Q: The target is dihydroorotate dehydrogenase from Gammaproteobacteria: MELSVTTTMQIILCNCPDEQIAEQIARQLLSMQQAACINILPGVRSIYRWQGQIETSVEVAMLIKAPVAQFDAISQTICRLHPYTVPEIIAVPVTQGFLPYLHWVNEECLPNE

The starting antibody Fv, numbered sequentially along each chain, is: VH: QVQLQESGPGLVKPSETLSLTCTVSGFSISYILFHWVRQAPGKGLEWLGVIFYNGNTNYNTPFTSRLTISVDTSKNQFSLKLSSVTAADTAVYYCARGVSKDGDHWGQGTLVTVSS VL: EIVLTQSPDFQSVTPKEKVTITCRASQSIDGILHWYQQKPDQSPKLLIKHTNKLHSGIPSRFSGSGSGTDFTLTINSLEAEDAATYYCQQVTADSDTFGQGTKLEIK

Folding the sequences together gives this model.
Amino acid sequence: MELSVTTTMQIILCNCPDEQIAEQIARQLLSMQQAACINILPGVRSIYRWQGQIETSVEVAMLIKAPVAQFDAISQTICRLHPYTVPEIIAVPVTQGFLPYLHWVNEECLPNE
Amino acid sequence: QVQLQESGPGLVKPSETLSLTCTVSGFSISYILFHWVRQAPGKGLEWLGVIFYNGNTNYNTPFTSRLTISVDTSKNQFSLKLSSVTAADTAVYYCARGVSKDGDHWGQGTLVTVSS
Amino acid sequence: EIVLTQSPDFQSVTPKEKVTITCRASQSIDGILHWYQQKPDQSPKLLIKHTNKLHSGIPSRFSGSGSGTDFTLTINSLEAEDAATYYCQQVTADSDTFGQGTKLEIK
């Protein structure tokens, strides 16, 4: 028995090169009502393989709280604004949450039409 | 090395459909987004629309009823169709990849003249 | 809907001078702002991305600044090759807008 489809939420993870980029994207996501809240975490140290070498960079992480249904819209907004050709956009499902908070996230992402 | 090149008829009759193709080399079109932009002679740049990696589109408001942008991933091409053209649609048409850390990539542009 | 108005429309300039081009948005920009250079019979070329980030390969005499409704492109010591038309562009979640352009010519 499904508890509720309307409370199905996700956290979308997306790294940005700096706080200016993260804030610009976050403001567009909120303005478009695609997400309800974005946490911006500075000081992320990214270690990865690039062109055969291990590289390190400092990035800023976004934790985007949104209904699962918003993934495609959020991805399109990020792709238009993000400076990387293939930005990191991955989602983690929210399996449990404080119901008033989950309800608030859903309400904030309802279309105004 | 990414290259974009516009192709199509340089002359289109009024009321007909303008049709252009952008051929992309050096990169797969299946993963990012692409734009059409035009420039009337002696005028500024005008954004027409964008197509996303998943086939979704956003069009500039004045063109929503006349413009279709589509993708053919098997040919690594995307295309533009603009119906019911008039002399006001005479312009150089560019295809472009969006801005990224590698910069942007524009085609050479192709002049399309709408004339009897 | 945001309208971008550039100033001036046209300017005749002398080499080695500092040149400032402005881009004014009709309302505060939440979107991303880029600057392009276009020489006659050529495609536009990216100069400045994200308001103030100089694109790779662009001479350091170019810089960008601004926030809210007012943005500027500055050429600190004009070279003859900088004679061109310059455009600002805003990118939002669902639309792109270009300014009308600023043409620079050498005196």
């Amino acid at each position: 028995m499904e508890l509720s489809v309307t409370t199905t939420m996700q956290i979308i993870l997306c790294n940005c090169p700096d706080e200016q980029i993260a804030e610009q994207i976050a403001r567009q996501l909120l303005s478009m009502q695609q997400a309800a809240c974005i946490n911006i975490l500075p000081g992320v140290r990214s270690i990865y393989r690039w062109q055969g070498q291990i590289e390190t960079s400092v990035e800023v992480a976004m934790l985007i709280k949104a209904p699962v249904a918003q993934f495609d819209a959020i991805s399109q907004t990020i792709c238009r604004l993000h400076p990387y050709t293939v930005p990191e956009i991955i989602a983690v499902p929210v399996t449990q949450g404080f119901l008033p908070y989950l309800h608030w996230v859903n309400e904030e992402c309802l279309p105004n039409e | 090395q990414v290259q974009l090149q516009e192709s199509g008829p340089g002359l289109v009759k009024p009321s007909e459909t303008l049709s252009l193709t952008c051929t992309v080399s050096g990169f797969s079109i299946s993963y990012i987004l692409f734009h059409w932009v035009r420039q009337a002679p002696g005028k500024g740049l005008e954004w027409l629309g964008v197509i996303f990696y998943n086939g979704n589109t956003n069009y500039n408001t004045p063109f929503t009823s006349r413009l279709t942008i589509s993708v053919d991933t098997s040919k690594n091409q995307f295309s533009l169709k603009l119906s019911s053209v008039t002399a006001a649609d005479t312009a150089v048409y560019y295809c472009a990849r969006g801005v990224s850390k590698d910069g942007d990539h524009w085609g050479q542009g192709t002049l399309v003249t709408v004339s009897s | 809907e945001i309208v971008l108005t550039q100033s001036p429309d046209f300017q005749s300039v002398t080499p080695k001078e500092k040149v400032t081009i402005t881009c004014r948005a009709s309302q505060s920009i939440d979107g991303i702002l880029h600057w392009y250079q276009q020489k006659p019979d050529q495609s536009p070329k990216l100069l400045i991305k994200h308001t103030n980030k100089l694109h790779s390969g662009i001479p350091s005499r170019f810089s960008g600044s601004g926030s809210g409704t007012d943005f500027t492109l500055t050429i600190n010591s004009l070279e003859a090759e900088d004679a061109a038309t310059y455009y600002c562009q805003q990118v939002t979640a669902d639309s792109d807008t270009f300014g009308q352009g600023t043409k620079l010519e050498i005196k």

A: All structures and binding outcomes here are predictions, not experimental findings.

Q: Does the variant with VH p.Tyr53Phe, VH p.Asn56Asp, VL p.Ile32Pro and VL p.Ala93Val bind more tightly or more loosely than the start?

A: Far more loosely, as modelled. Originally, VH Asn56 hydrogen-bonds to target Gln76, VL Ile32 rests against target Gln24 and Leu81, and VL Ala93 fits against target Met32 and Thr77. Proline may distort its loop, but no reliable pose emerges to show which edit matters.

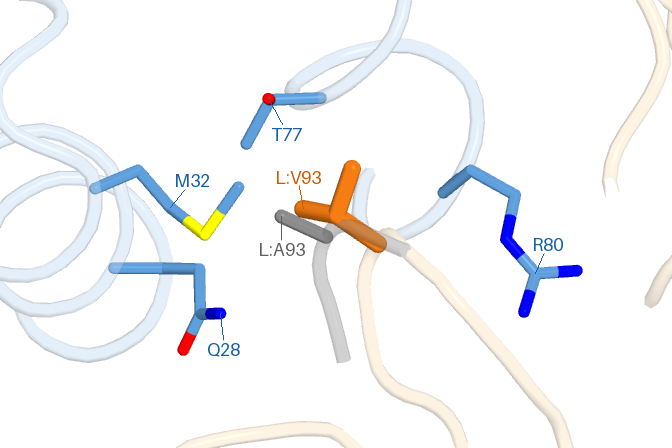
VL p.Ala93Val near target Gln28, Met32, Thr77 and Arg80, with the old side chain gray, the new orange and target residues blue. In every panel, a dashed line is a polar contact in that particular model; only those that persist from model to model count as bonds in the text.

Q: After VH p.Tyr53Asp, does binding go down?

A: No, predicted binding stays about level, and the start remains the running best. Neither side chain holds a steady contact, and losing the hydrogen bond from VH Asn56 to target Gln76 seems to cost little.

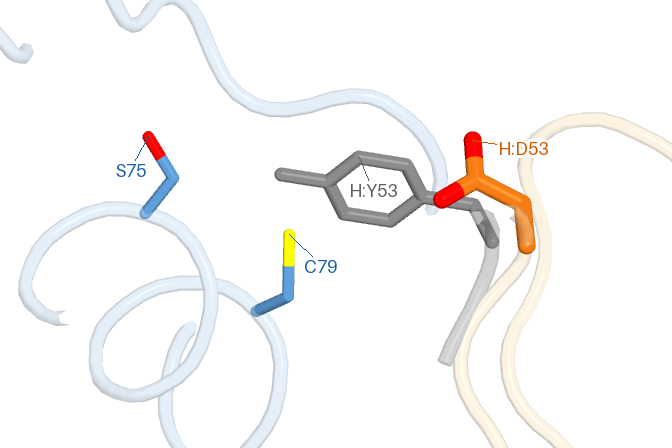
VH p.Tyr53Asp near target Ser75 and Cys79.

Q: Can a variant with VH p.Tyr53Ala, VL p.Asp30Lys, VL p.Asn52Met and VL p.Thr92Ala out-bind the running best?

A: No, it is predicted to fall far short. Beforehand, VL Asp30 and VL Thr92 make backbone hydrogen bonds to target Gln28 and Arg80, respectively. Lysine might repel nearby target Arg27, but the new pose is too uncertain to tell.

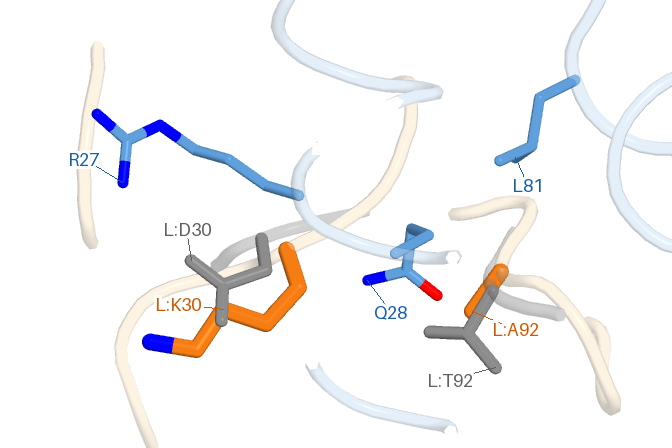
VL p.Asp30Lys and VL p.Thr92Ala near target Arg27, Gln28 and Leu81.

Q: State how VH p.Leu33Trp, VH p.Val50Ile, VH p.Asn56Leu and VL p.Thr92Ile alter the interaction.

A: The computed interaction is greatly diminished, with no dependable pose. VH Leu33, VH Val50 and VL Thr92 all border target Arg80, so larger replacements may crowd it.

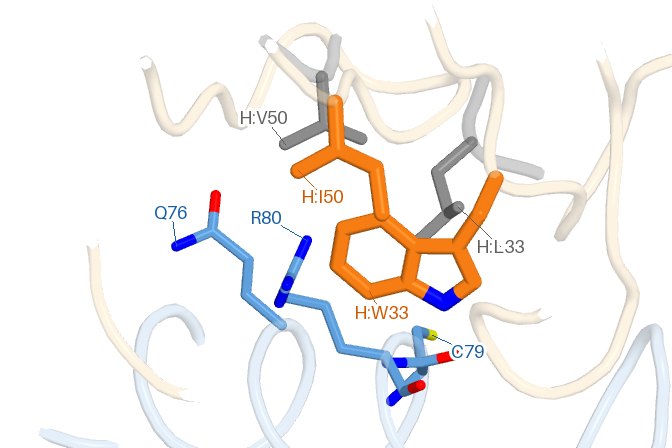
VH p.Leu33Trp and VH p.Val50Ile laid onto the earlier pose, near target Gln76, Cys79 and Arg80.

Q: Is binding tighter or looser with VL p.Val91Ile?

A: Neither; it is predicted to be similar, and valine stays. Both side chains lie against target Arg80 and Leu81, suggesting room for an extra carbon but no reward. Elsewhere, VL Lys53 loses its packing with target Ile21.

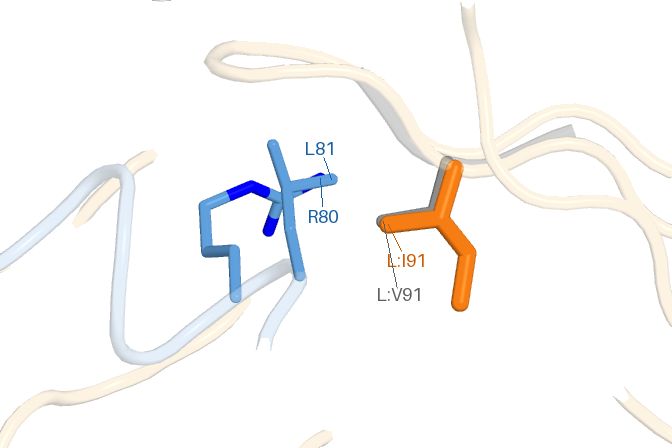
VL p.Val91Ile near target Arg80 and Leu81.

Q: Does binding drop after VH p.Phe52Pro and VL p.Gly31Val?

A: Yes, predicted binding drops sharply, leaving the pose unresolved. Proline removes the CDR-H2 aromatic ring that covers target Gln76 and Arg80, while valine adds bulk where glycine grazes target Gln24 and Gln28. Either could be responsible.

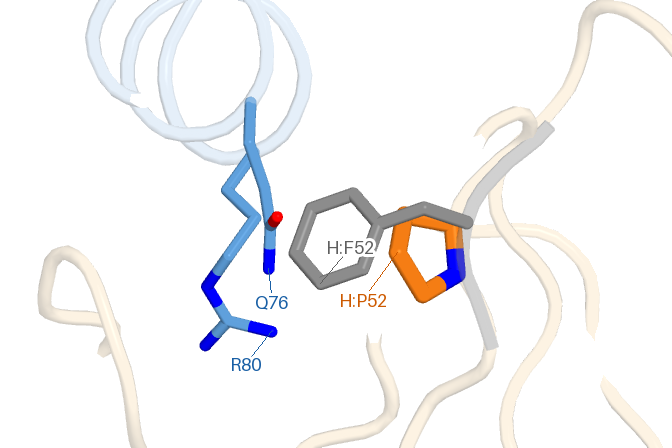
VH p.Phe52Pro near target Gln76 and Arg80.

Q: Can VL p.Ile32Asn with VL p.Ser95Ile beat the running best?

A: No, the pair falls far short in the prediction, without a convincing pose. Polar asparagine may be a poor substitute for isoleucine against target Leu81. The other edit could disturb the backbone hydrogen bond from VL Ser95 to target Arg80.

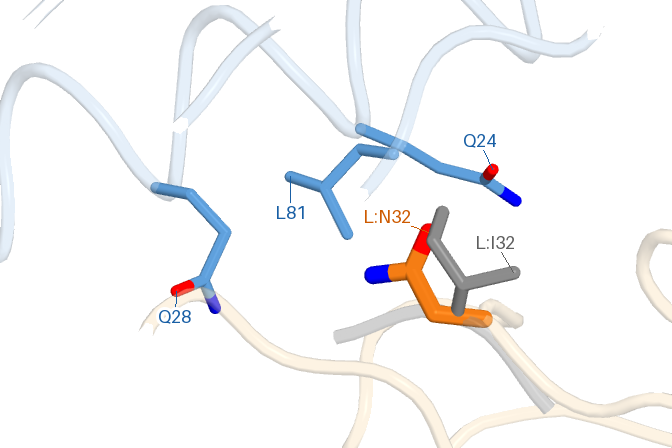
VL p.Ile32Asn near target Gln24, Gln28 and Leu81.

Q: How do VH p.Ile32Thr and VL p.Thr51Gln alter the interaction?

A: The modelled interaction is enhanced, and both edits enter the running best. VH Thr32 touches target Thr85, as isoleucine does. In CDR-L2, VL Gln51 turns a glancing contact with target Gln24 into a hydrogen bond. Its longer reach plausibly helps, though this round does not separate the edits.

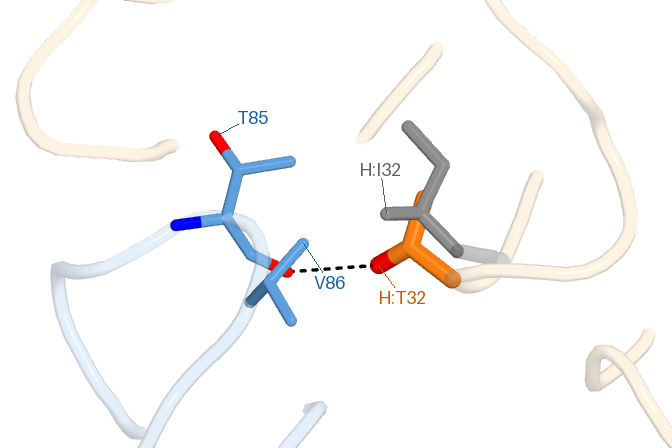
VH p.Ile32Thr near target Thr85 and Val86.

Q: Does VL p.Asp96Ile tighten or loosen binding?

A: It is predicted to loosen it greatly, and no trustworthy pose remains. This CDR-L3 aspartate forms a salt bridge with target Arg80 that uncharged isoleucine cannot make, so the charge pair appears central.

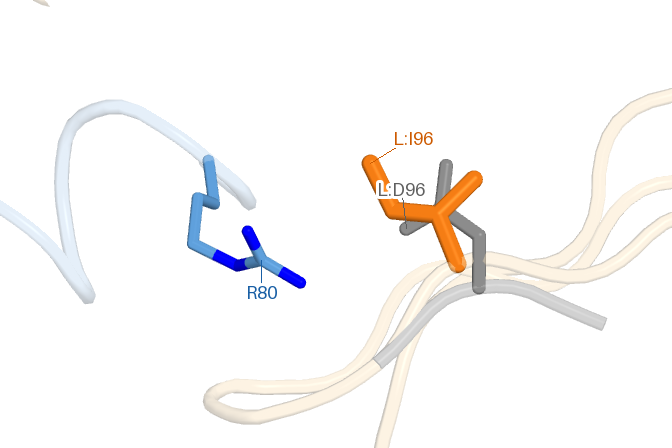
VL p.Asp96Ile near target Arg80.

Q: Does binding go down with VL p.Ile32Thr?

A: Yes, expected binding goes down. Threonine still meets target Leu81 but loses target Gln24, and VL His50 loses a hydrogen bond to the backbone of target Leu81. This CDR-L1 site seems to prefer the larger, nonpolar isoleucine.

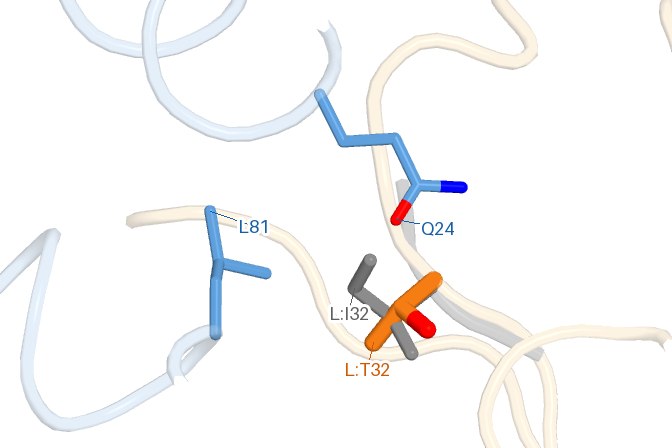
VL p.Ile32Thr near target Gln24 and Leu81.

Q: Can VH p.Ser100Met with VL p.Asp94Trp out-bind the running best?

A: No, its predicted binding falls short. Methionine stays against target Thr85 but lacks serine's hydrogen bond to it. Tryptophan gives up aspartate's contact with target Met32 and only brushes target Arg80. VH Lys101 also loses its packing with target Tyr84, and VL Ala93 its backbone bond to target Arg80. Any of these losses may contribute.

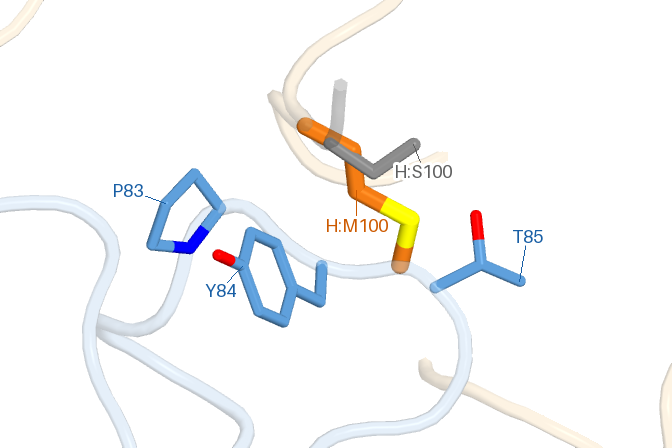
VH p.Ser100Met near target Pro83, Tyr84 and Thr85.

Q: State what VH p.Tyr31Arg does to the interaction.

A: It leaves the computed interaction essentially unaltered and is not kept. Both residues merely skim target Thr85 and Val86, which suggests a peripheral position.

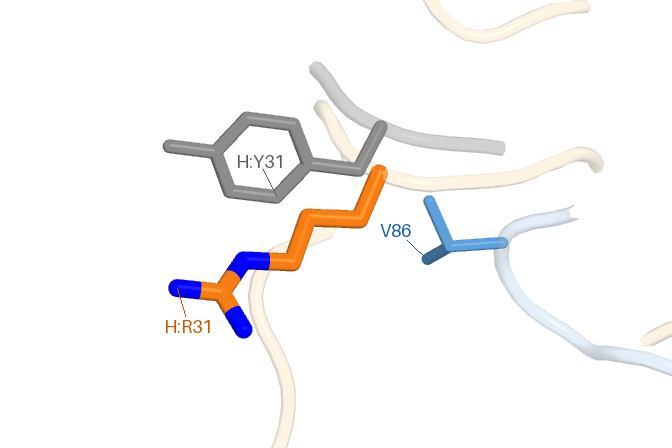
VH p.Tyr31Arg near target Val86.

Q: Does the VH p.Ser100Lys variant bind more tightly or more loosely?

A: More tightly, by prediction, and it becomes the running best. This CDR-H3 lysine trades serine's hydrogen bond to target Thr85 for bonds to the backbone of target Cys79 and His82, while lying along target Pro83, Tyr84 and Thr85. Its amine probably reaches exposed carbonyls at the helix end, where methionine has no donor to offer. That apparently outweighs the packing lost between VH Lys101 and target Tyr84, and between VL Val91 and target Arg80.

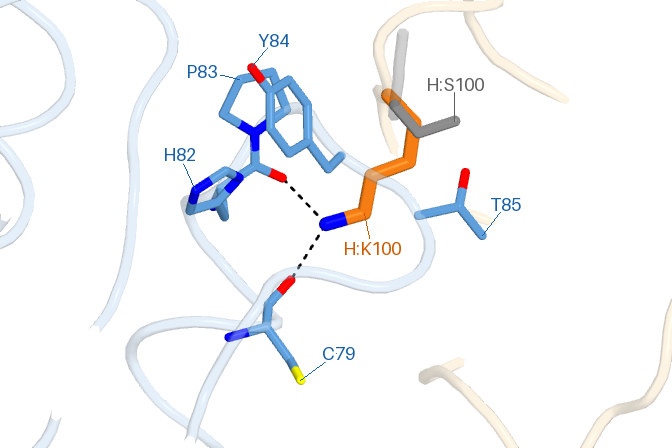
VH p.Ser100Lys near target Cys79, His82, Pro83, Tyr84 and Thr85.

Q: Does binding fall after VH p.Leu33Tyr, VH p.Asp102Leu, VL p.Thr92Ser and VL p.Asp94Ala?

A: Yes, modelled binding falls steeply. Tyrosine adds a hydrogen bond to the backbone of target Gln76, VH Leu102 loses a faint contact with target Thr85, and both edited VL positions keep their contacts. Elsewhere, VH Phe52 shifts from target Arg80 to Cys79, and VL Ile29 loses its backbone bond to target Gln28. These changes do not clearly explain so large a fall.

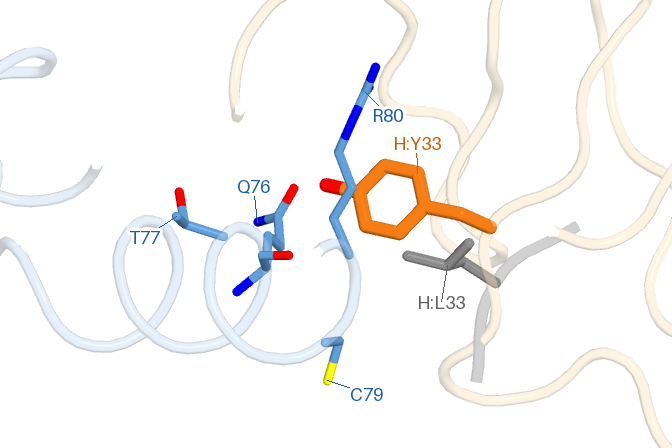
VH p.Leu33Tyr near target Gln76, Thr77, Cys79 and Arg80.

Q: Can VH p.Phe27Asn, VH p.Lys100Phe, VL p.Thr92Trp and VL p.Asp96Met together beat the running best?

A: No, they are predicted to fall far short, with no credible pose. They remove the ring against target Thr85, lysine's hydrogen bonds and the salt bridge to target Arg80. Judging from the VL p.Asp96Ile round, the missing bridge alone might suffice.

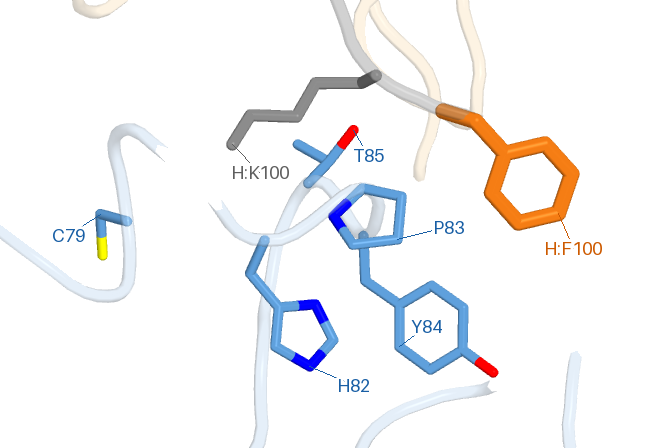
VH p.Lys100Phe near target Cys79, His82, Pro83, Tyr84 and Thr85.

Q: How do VL p.Ile29Asn, VL p.Asp30Phe, VL p.His50Phe and VL p.Ser95Tyr alter the interaction?

A: The predicted interaction is enhanced, and all four are kept. VL Asn29 and VL Phe30 preserve backbone bonds to target Gln28, as VL Tyr95 does to target Arg80. VL Phe50 loses a backbone bond to target Gln20 but stays against target Ile21 and Pro83, a nonpolar patch that may suit phenylalanine. Elsewhere, VH Asn54 gains a hydrogen bond to target Gln76, and VH Lys101 settles against target Pro83. No single edit can take the credit.

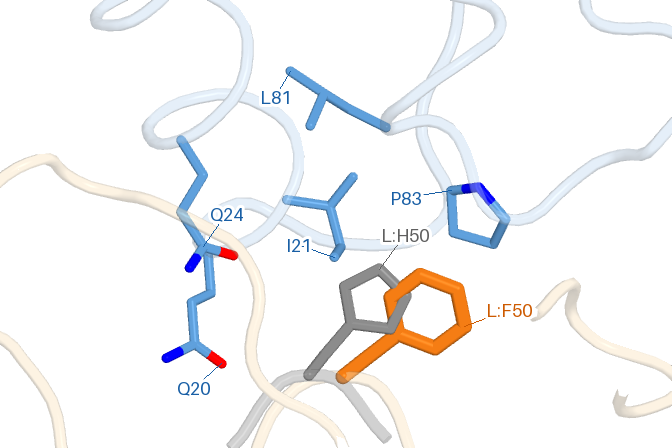
VL p.His50Phe near target Gln20, Ile21, Gln24, Leu81 and Pro83.

Q: Which design is best overall?

A: The one carrying those four edits plus VH p.Ile32Thr, VH p.Ser100Lys and VL p.Thr51Gln, predicted to bind far better than the start: VH: QVQLQESGPGLVKPSETLSLTCTVSGFSISYTLFHWVRQAPGKGLEWLGVIFYNGNTNYNTPFTSRLTISVDTSKNQFSLKLSSVTAADTAVYYCARGVKKDGDHWGQGTLVTVSS VL: EIVLTQSPDFQSVTPKEKVTITCRASQSNFGILHWYQQKPDQSPKLLIKFQNKLHSGIPSRFSGSGSGTDFTLTINSLEAEDAATYYCQQVTADYDTFGQGTKLEIK

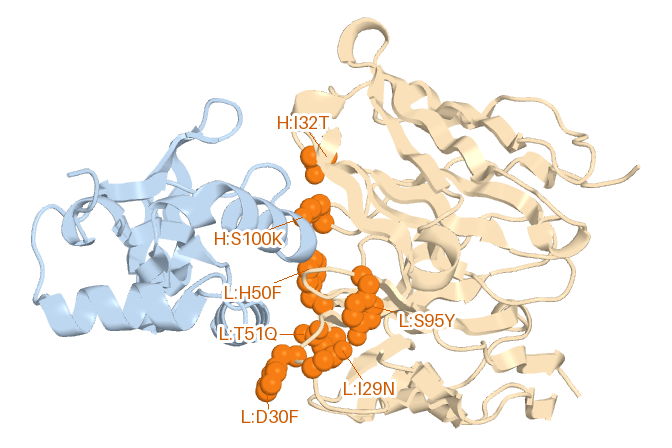
The final complex, with the target pale blue, the binder pale orange and side chains differing from the start as orange spheres.

Q: What does this target want from a binder?

A: The predictions favor surrounding target Arg80 with the negative charge of VL Asp96, backbone hydrogen bonds from CDR-L3, and nonpolar VH Leu33 and VH Phe52. They also favor a long hydrogen-bond donor, VH Lys100, reaching the backbone of target Cys79 and His82, and hydrophobic VL Ile32 against target Leu81. Polar VL Gln51 beside target Gln24 and aromatic VL Phe50 over target Ile21 and Pro83 have support only in combination with other edits.

They disfavor losing the salt bridge or putting a small polar residue at VL position 32. Less certainly, since those edits come in groups, they disfavor proline in the contact loops and bulkier rings at VH position 33.